# Designing an antibody Fv against ADP-ribose pyrophosphatase

Target sequence: MRRSPSLAVDIIILIGNKLVLIKRENEPFKDCFAIPGGFVEYGETVETAAIREAKEETGLDVKNLSFFRVYSDPDRDPRGHTISIVFNGEGKGIPKAGDDARELYLFDLDKIPDNLAFDHNKIIQDFFEKYKVG

Starting Fv, numbered sequentially along each chain: VH: QVQLVQSGAEVKKPGSSVKVSCKASGYTLTKLIIHWVRQAPGQGLEWMGVIFDPLRYTDYNQRFKGRVTITADESTSTAYMELSSLRSEDTAVYYCARISYPYYELGYWGQGTLVTVSS VL: DIVMTQTPLSLSVTPGQPASISCRSSRSPDDDYGNNLPHWYLQKPGQSPQLLIYKDPPDNIGVPDRFSGSGSGTDFTLKISRVEAEDVGVYYCSQKDESAYTFGQGTKLEIK

Co-folded model of the target and the binder:
Amino acid sequence: MRRSPSLAVDIIILIGNKLVLIKRENEPFKDCFAIPGGFVEYGETVETAAIREAKEETGLDVKNLSFFRVYSDPDRDPRGHTISIVFNGEGKGIPKAGDDARELYLFDLDKIPDNLAFDHNKIIQDFFEKYKVG
Amino acid sequence: QVQLVQSGAEVKKPGSSVKVSCKASGYTLTKLIIHWVRQAPGQGLEWMGVIFDPLRYTDYNQRFKGRVTITADESTSTAYMELSSLRSEDTAVYYCARISYPYYELGYWGQGTLVTVSS
Amino acid sequence: DIVMTQTPLSLSVTPGQPASISCRSSRSPDDDYGNNLPHWYLQKPGQSPQLLIYKDPPDNIGVPDRFSGSGSGTDFTLKISRVEAEDVGVYYCSQKDESAYTFGQGTKLEIK
Repeated sequence: MRRSPSLAVDIIILIGNKLVLIKRENEPFKDCFAIPGGFVEYGETVETAAIREAKEETGLDVKNLSFFRVYSDPDRDPRGHTISIVFNGEGKGIPKAGDDARELYLFDLDKIPDNLAFDHNKIIQDFFEKYKVG
Repeated sequence: QVQLVQSGAEVKKPGSSVKVSCKASGYTLTKLIIHWVRQAPGQGLEWMGVIFDPLRYTDYNQRFKGRVTITADESTSTAYMELSSLRSEDTAVYYCARISYPYYELGYWGQGTLVTVSS
Repeated sequence: DIVMTQTPLSLSVTPGQPASISCRSSRSPDDDYGNNLPHWYLQKPGQSPQLLIYKDPPDNIGVPDRFSGSGSGTDFTLKISRVEAEDVGVYYCSQKDESAYTFGQGTKLEIK
């Protein structure tokens, strides 16, 4: 079997002027904030994965999904060599009653926490620079 | 390409601490990713922990919970492993190691640092 | 959490003869991306450990062709088709779980 990098997607989701983050429950980076995302499953496109992961982790539908950038530093993920394909989009909907508040957090763009997982600080900074947001 | 050079052997008393250094060369400080592995005399390899300095991430073997601290000094490309409350069974050779490519496994190892704990 | 069990713990081999070292993991690896697949390390006398082999060639650059790895599920094997004097040392299997490593007890290979 040939070894290959893992493929993940991450989705920069905005609701108005607020950034959606989740709080990680498991290592690595337990209790750090993260951009919603996950691994691409066999048989799906990266766009489908992005929509699916956004819905699974935040309950939000994503409108105007757009490719942003690929992050492929072999050292970005302590679990192993992981490539992230990053999208951005507009979040629609609100989690229903019964959702755990620790799973979804909304931050003003000038108050983004500094305890972000993986390379997500860099991803968010790159996004703000490109689109002059925040 | 990557070379890891460790600090010299140490003799310590029980209850004290030791801080072993591991200087990396061949890449920039922003990629200082160092695992620590020890080997007691006549024994096998035991993973202690890791620092991923670019990510501000550390992880430790729970066997050493509360006694091991791994840090990095980006300005000198040096990682440190500090083991506190030393016991005689902590006598070992302590290695630093780093992931190598394309294997993404511990392909670079320091020369080892003998730490002897005796009264 | 993960336990790696090696057999035998000691092996004495006539030069030119084959050798086989077994490793069993308490946890099945994640084969989708190969992140949890066992690897082999060799520690020659008086030296630091060195990465020896990932499961199969060609990913094992710089490793003599007489070394090969195989396995499935939780059982893994390192084979040396013809043992040479320079192969003396202690062989460790290892498995990664997230960022952590677990090593087997080691198998000491000697020439008789």

All structures and binding outcomes here are computer predictions, not measurements.

## Heavy-chain Y101F + light-chain D31I

What follows from removing a CDR-H3 hydroxyl and a CDR-L1 charge?

Prediction: The variant binds much more weakly than the starting design, which remains the incumbent. Heavy-chain Y101 packs on target P74 and hydrogen-bonds to target D75, while light-chain D31 only grazes target M1. Phenylalanine cannot make that hydrogen bond, a plausible cost, but the variant has no reliable pose.

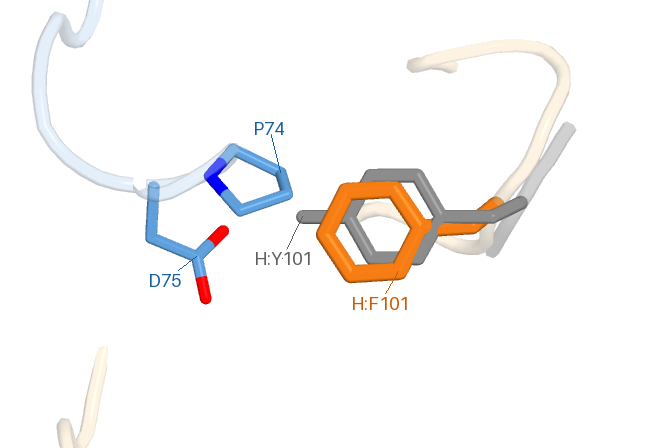
Heavy-chain Y101F beside target P74 and D75, with the old side chain gray, the new one orange and target residues blue. Throughout, dashed lines are the polar contacts of just the one model drawn; only those that persist from model to model count as bonds in the text.

## Heavy-chain L55W + light-chain N35E

How do larger side chains fare in CDR-H2 and CDR-L1?

Prediction: Affinity decreases, and neither mutation is kept. Heavy-chain L55 nestles against target F29, R76 and F118, and light-chain N35 hydrogen-bonds to target S6. Tryptophan may crowd its site, though the variant's placement is too uncertain to tell.

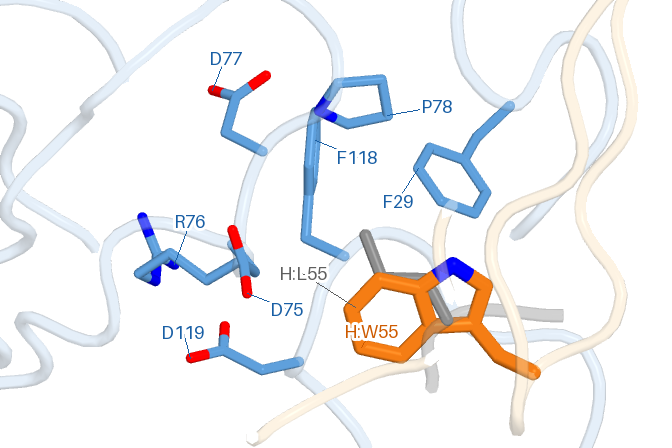
Heavy-chain L55W overlaid on the incumbent's pose, near target F29, R76 and F118.

## Heavy-chain I33Y + Y103S

What if CDR-H1 gains a ring and CDR-H3 loses one?

Prediction: The pair greatly destabilizes the complex and is dropped. In the incumbent, heavy-chain I33 rests on target D75, and heavy-chain Y103 bonds to target R3 through its backbone. Serine could keep that bond, so crowding by the new tyrosine is a possible cause, but no dependable pose emerges.

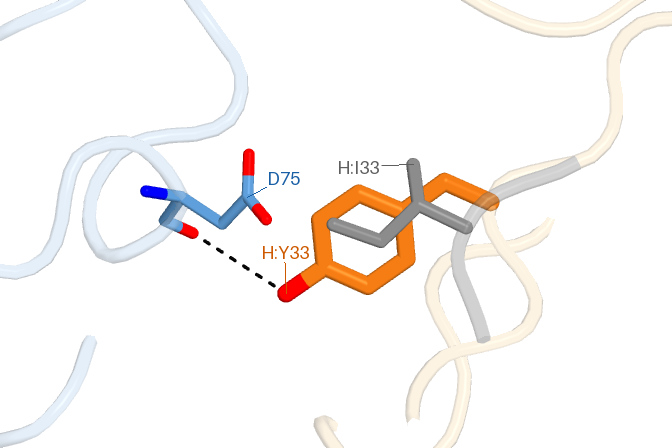
Heavy-chain I33Y next to target D75.

## Heavy-chain P54H

What does histidine do in place of a CDR-H2 proline?

Prediction: Binding strengthens greatly, and this variant becomes the incumbent. Proline makes no lasting contact, whereas histidine packs on target D75 and hydrogen-bonds to its backbone. A ring that can both pack and donate a hydrogen bond appears well suited to this loop.

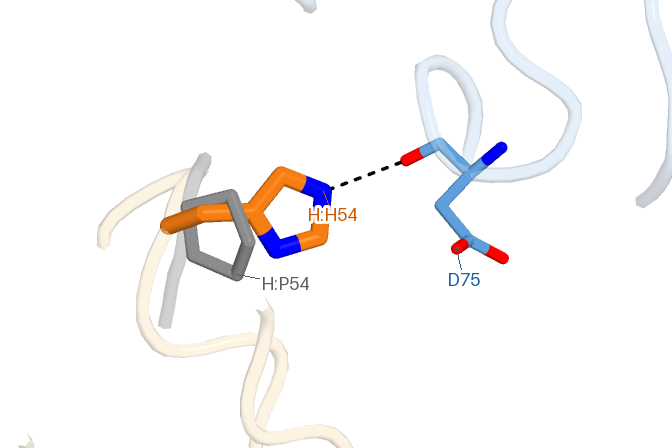
Heavy-chain P54H next to target D75.

## Heavy-chain K31R + Y57G + Y101R

How does the Fv respond to two new arginines and a glycine?

Prediction: It binds far more weakly, so the incumbent stands. Heavy-chain K31 forms a salt bridge with target D73, Y57 covers target P28, F29 and P78, and Y101 engages target P74 and D75. Glycine gives up an entire packing surface, but without a credible pose the causes cannot be separated.

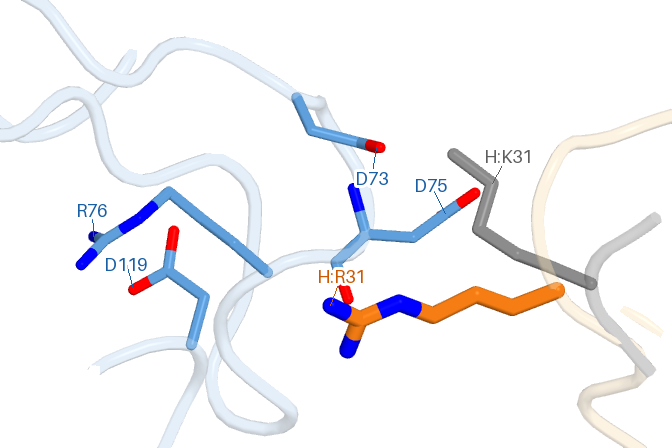
Heavy-chain K31R overlaid on the incumbent's pose, near target D73 and D75.

## Light-chain Y33F + N35D

What happens when CDR-L1 loses a hydroxyl and gains an acid?

Prediction: Affinity is essentially unchanged, and the pair is not adopted. Light-chain Y33 packs on target P5 and S6, while F33 only brushes S6. Light-chain position 35 trades its hydrogen bond to target S6 for packing on target R3, so gains and losses may cancel.

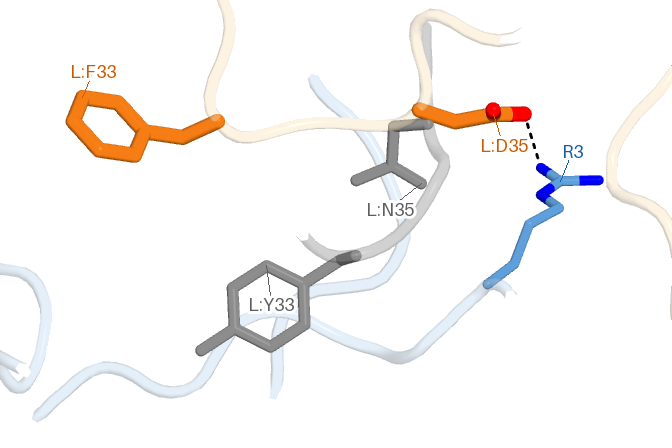
Light-chain Y33F + N35D near target R3, with the old binder overlaid on the new pose.

## Heavy-chain I99R + E105A + light-chain D32R

What comes of making CDR-H3 and CDR-L1 more positive?

Prediction: The variant binds more tightly and becomes the incumbent. Heavy-chain R99 forms a salt bridge with target D75, where isoleucine had no steady partner, while A105 gives up the glutamate's bridge to target R3. Light-chain D32 only grazes target M1, but R32 packs on target F39 and bonds through its backbone to target S6. Light-chain Y33 also shifts from target P5 toward F39 and R79. Positive charge may suit the acidic loop around target D75, though no single mutation can be credited.

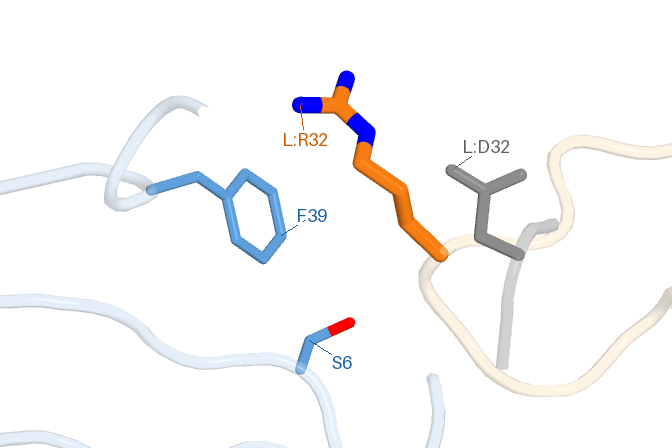
Light-chain D32R near target S6 and F39, with the old binder overlaid on the new pose.

## Heavy-chain Y101F + Y103K + Y104F

What is the effect of replacing three CDR-H3 tyrosines?

Prediction: Affinity falls sharply, and the incumbent is retained. Heavy-chain F101 packs on target P74 and D75 but loses the hydrogen bond to D75. K103 scarcely reaches target R3, where tyrosine packed, and brings a like charge. F104 packs on target G80 and H81 but loses the bond to the P74 backbone. Any of these losses could contribute.

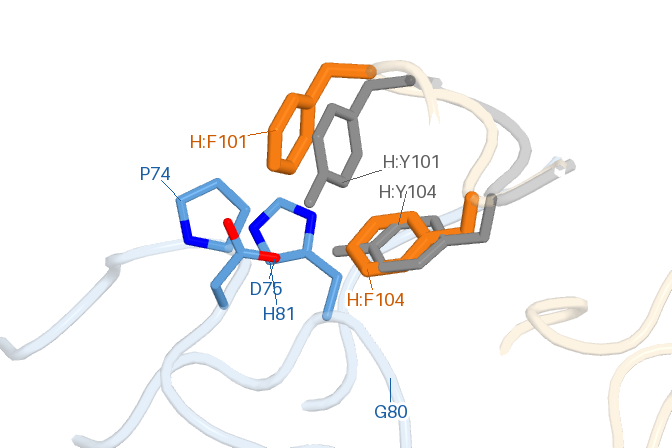
Heavy-chain Y104F + Y101F near target P74, D75, G80 and H81.

## Heavy-chain F52N + L55M + Y57H

How does a more polar CDR-H2 fare?

Prediction: These mutations strongly destabilize the complex and are discarded. All three original heavy-chain residues pack on target P78, and L55 and Y57 also meet target F29. Asparagine and histidine probably suit this nonpolar surface less well, although the variant cannot be placed with confidence.

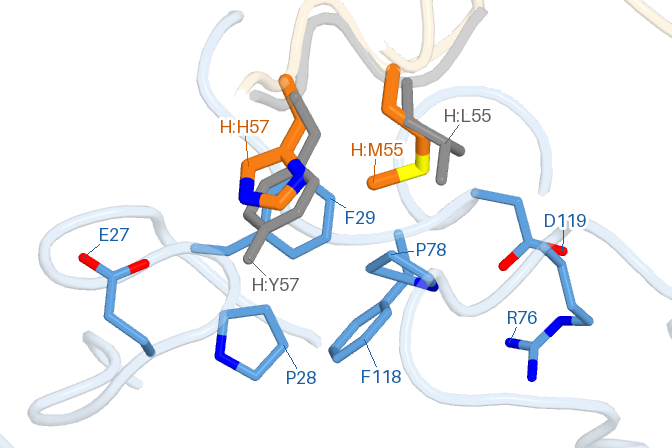
Heavy-chain L55M + Y57H overlaid on the incumbent's pose, near target P28, F29, P78 and F118.

## Heavy-chain F52R + L55G + light-chain K55S

What if CDR-H2 takes arginine and glycine while CDR-L2 takes serine?

Prediction: Binding weakens greatly, leaving the incumbent in place. Heavy-chain F52 and L55 supply hydrophobic packing around target P78, whereas light-chain K55 only skims target M1. Losing that packing is the likelier cause, but there is no trustworthy pose to check.

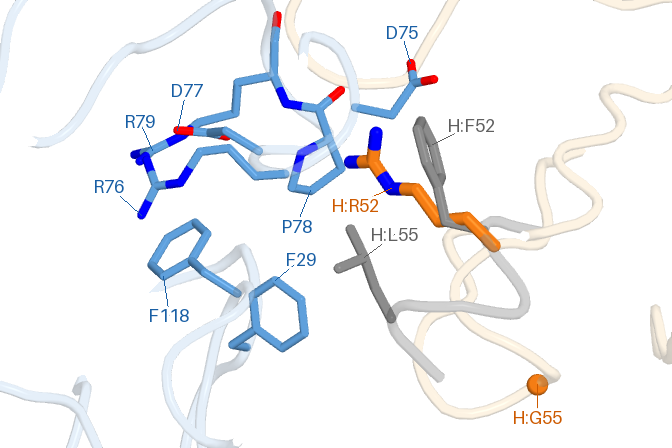
Heavy-chain L55G + F52R overlaid on the incumbent's pose, near target F29, P78 and F118.

## Heavy-chain L55A + Y101N

What do smaller side chains in CDR-H2 and CDR-H3 do?

Prediction: The variant binds much more weakly and is set aside. Heavy-chain A55 still touches target F29 but loses R76, P78 and F118, and N101 loses tyrosine's hold on target D75. Both seem too short. New bonds from light-chain N35 and K96 to the target backbone at R79 and P78 apparently do not compensate.

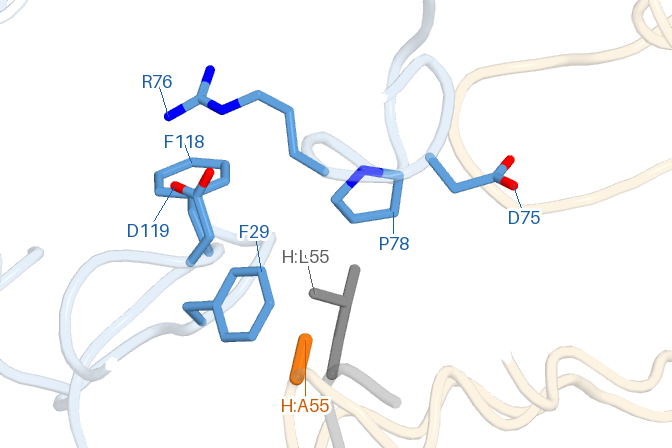
Heavy-chain L55A near target F29, R76, P78 and F118.

## Heavy-chain H54G + L55A + light-chain N36D

What results from trimming CDR-H2 and adding an acid to CDR-L1?

Prediction: Affinity decreases steeply, so none of this carries forward. Heavy-chain G54 loses histidine's bond to the target D75 backbone, A55 again keeps only target F29, and light-chain D36 loses a faint contact with target M1. The CDR-H2 losses probably outweigh new contacts elsewhere, including a salt bridge from heavy-chain R98 to target D75.

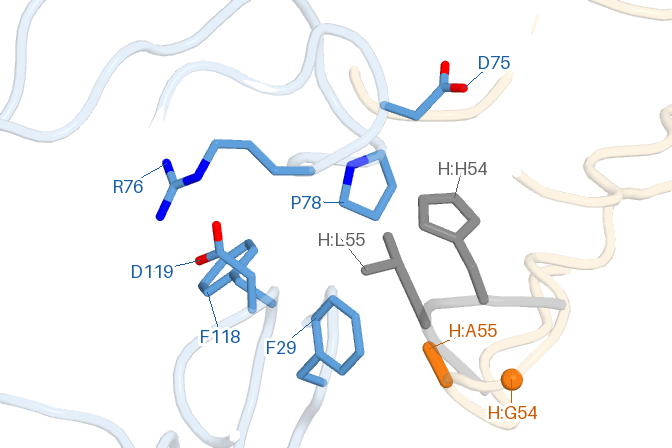
Heavy-chain L55A + H54G near target F29, D75, R76, P78 and F118.

## Heavy-chain Y57N + Y103I + light-chain G34S

How does the Fv fare with two tyrosines exchanged and a serine in CDR-L1?

Prediction: The complex is far less stable, and the incumbent stays. Heavy-chain Y57 lies on target P28, F29 and P78, heavy-chain Y103 packs on target R3, and light-chain G34 has no steady partner. The broad rings may be hard to replace, though the variant yields no reliable pose.

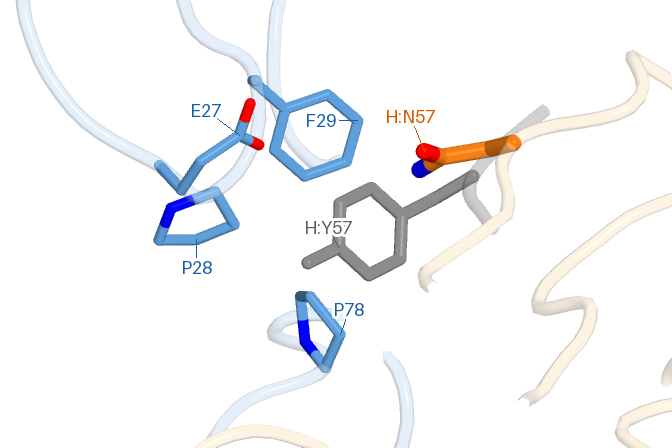
Heavy-chain Y57N overlaid on the incumbent's pose, near target P28, F29 and P78.

## Light-chain E98R

What does a charge reversal in CDR-L3 do?

Prediction: Binding stays about the same, and the mutation is not kept. Both side chains pack on target R79, although arginine brings a like charge close to it. This contact seems to depend more on packing than on charge.

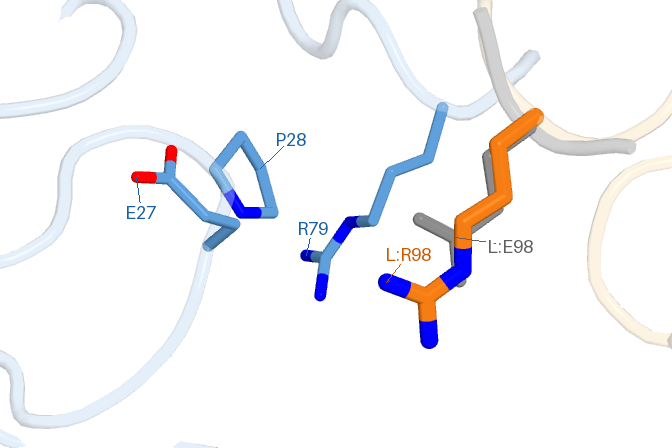
Light-chain E98R near target E27, P28 and R79.

## Heavy-chain Y104F + light-chain Y33F

What happens when each chain loses a tyrosine hydroxyl?

Prediction: Affinity increases, making this variant the incumbent. Heavy-chain F104 stays on target H81 without the bond to the P74 backbone. Light-chain F33 loses a hydrogen bond to target R79 but packs on F39, R79 and now G80. The rings appear to matter more than the hydroxyls. Each mutation appeared earlier with other partners and no predicted gain, so neither earns the credit alone.

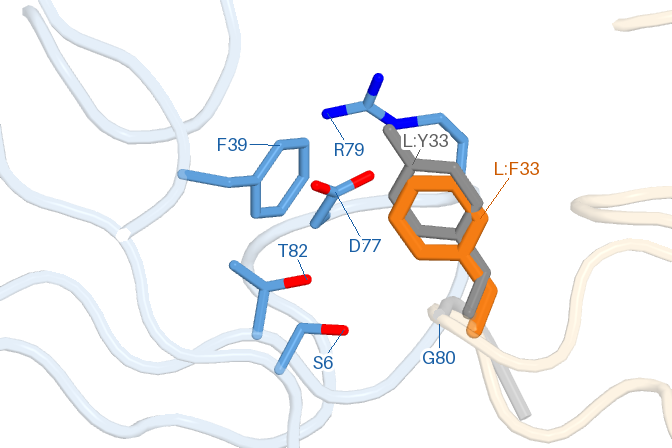
Light-chain Y33F near target F39, R79 and G80.

## Light-chain R32I

How does a branched hydrophobic residue compare with arginine in CDR-L1?

Prediction: The mutation weakens binding and is not adopted. Isoleucine keeps both the backbone bond to target S6 and the packing on target F39. Elsewhere, heavy-chain L55 loses target P78 and heavy-chain R56 gains a bond to the target D114 backbone. The contacts do not clearly explain the result, though arginine's charge or reach may matter.

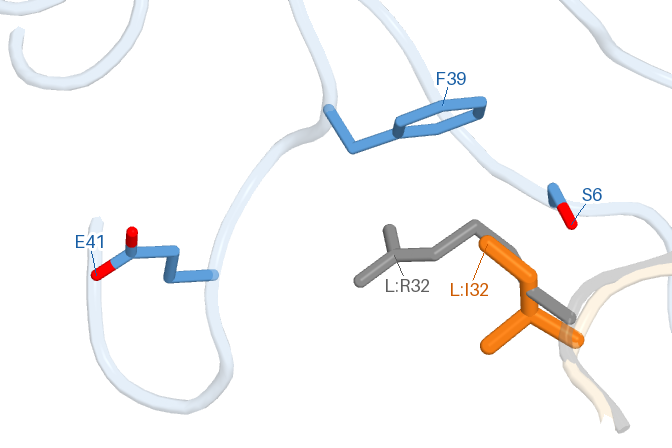
Light-chain R32I near target S6, F39 and E41.

## The final design

The best design carries heavy-chain P54H + I99R + Y104F + E105A and light-chain D32R + Y33F. It has a confidently modelled interface and is predicted to bind far more tightly than the start.

Final sequence: VH: QVQLVQSGAEVKKPGSSVKVSCKASGYTLTKLIIHWVRQAPGQGLEWMGVIFDHLRYTDYNQRFKGRVTITADESTSTAYMELSSLRSEDTAVYYCARRSYPYFALGYWGQGTLVTVSS VL: DIVMTQTPLSLSVTPGQPASISCRSSRSPDDRFGNNLPHWYLQKPGQSPQLLIYKDPPDNIGVPDRFSGSGSGTDFTLKISRVEAEDVGVYYCSQKDESAYTFGQGTKLEIK

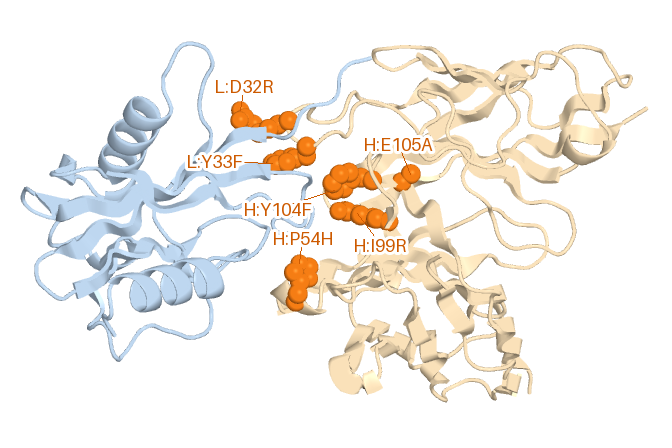
The final complex, with the target pale blue, the binder pale orange and side chains that differ from the start as orange spheres.

## What the predictions favor

Around target D73 and D75, the predictions favor hydrogen-bond donors and positive charge: heavy-chain K31, H54 and Y101, with I33 packing alongside. H54 is the only gain traced to a single mutation. Heavy-chain R99 lies along the same loop, bonding to the target P78 backbone in the final model.

The target surface formed by P28, F29, P78 and F118 favors hydrophobic and aromatic side chains at heavy-chain F52, L55 and Y57. Rings also suit heavy-chain 103 on target R3, heavy-chain 104 on target H81, and light-chain 33 on target F39, R79 and G80, the last two without hydroxyls. Arginine is preferred to isoleucine at light-chain 32, while light-chain 98 tolerates either charge.

The predictions argue against shrinking the CDR-H2 packing residues, making them polar or replacing heavy-chain Y101, and against larger rings at heavy-chain 33 and 55. These warnings come from combined mutations, so they are firmer for the patches than for any one position.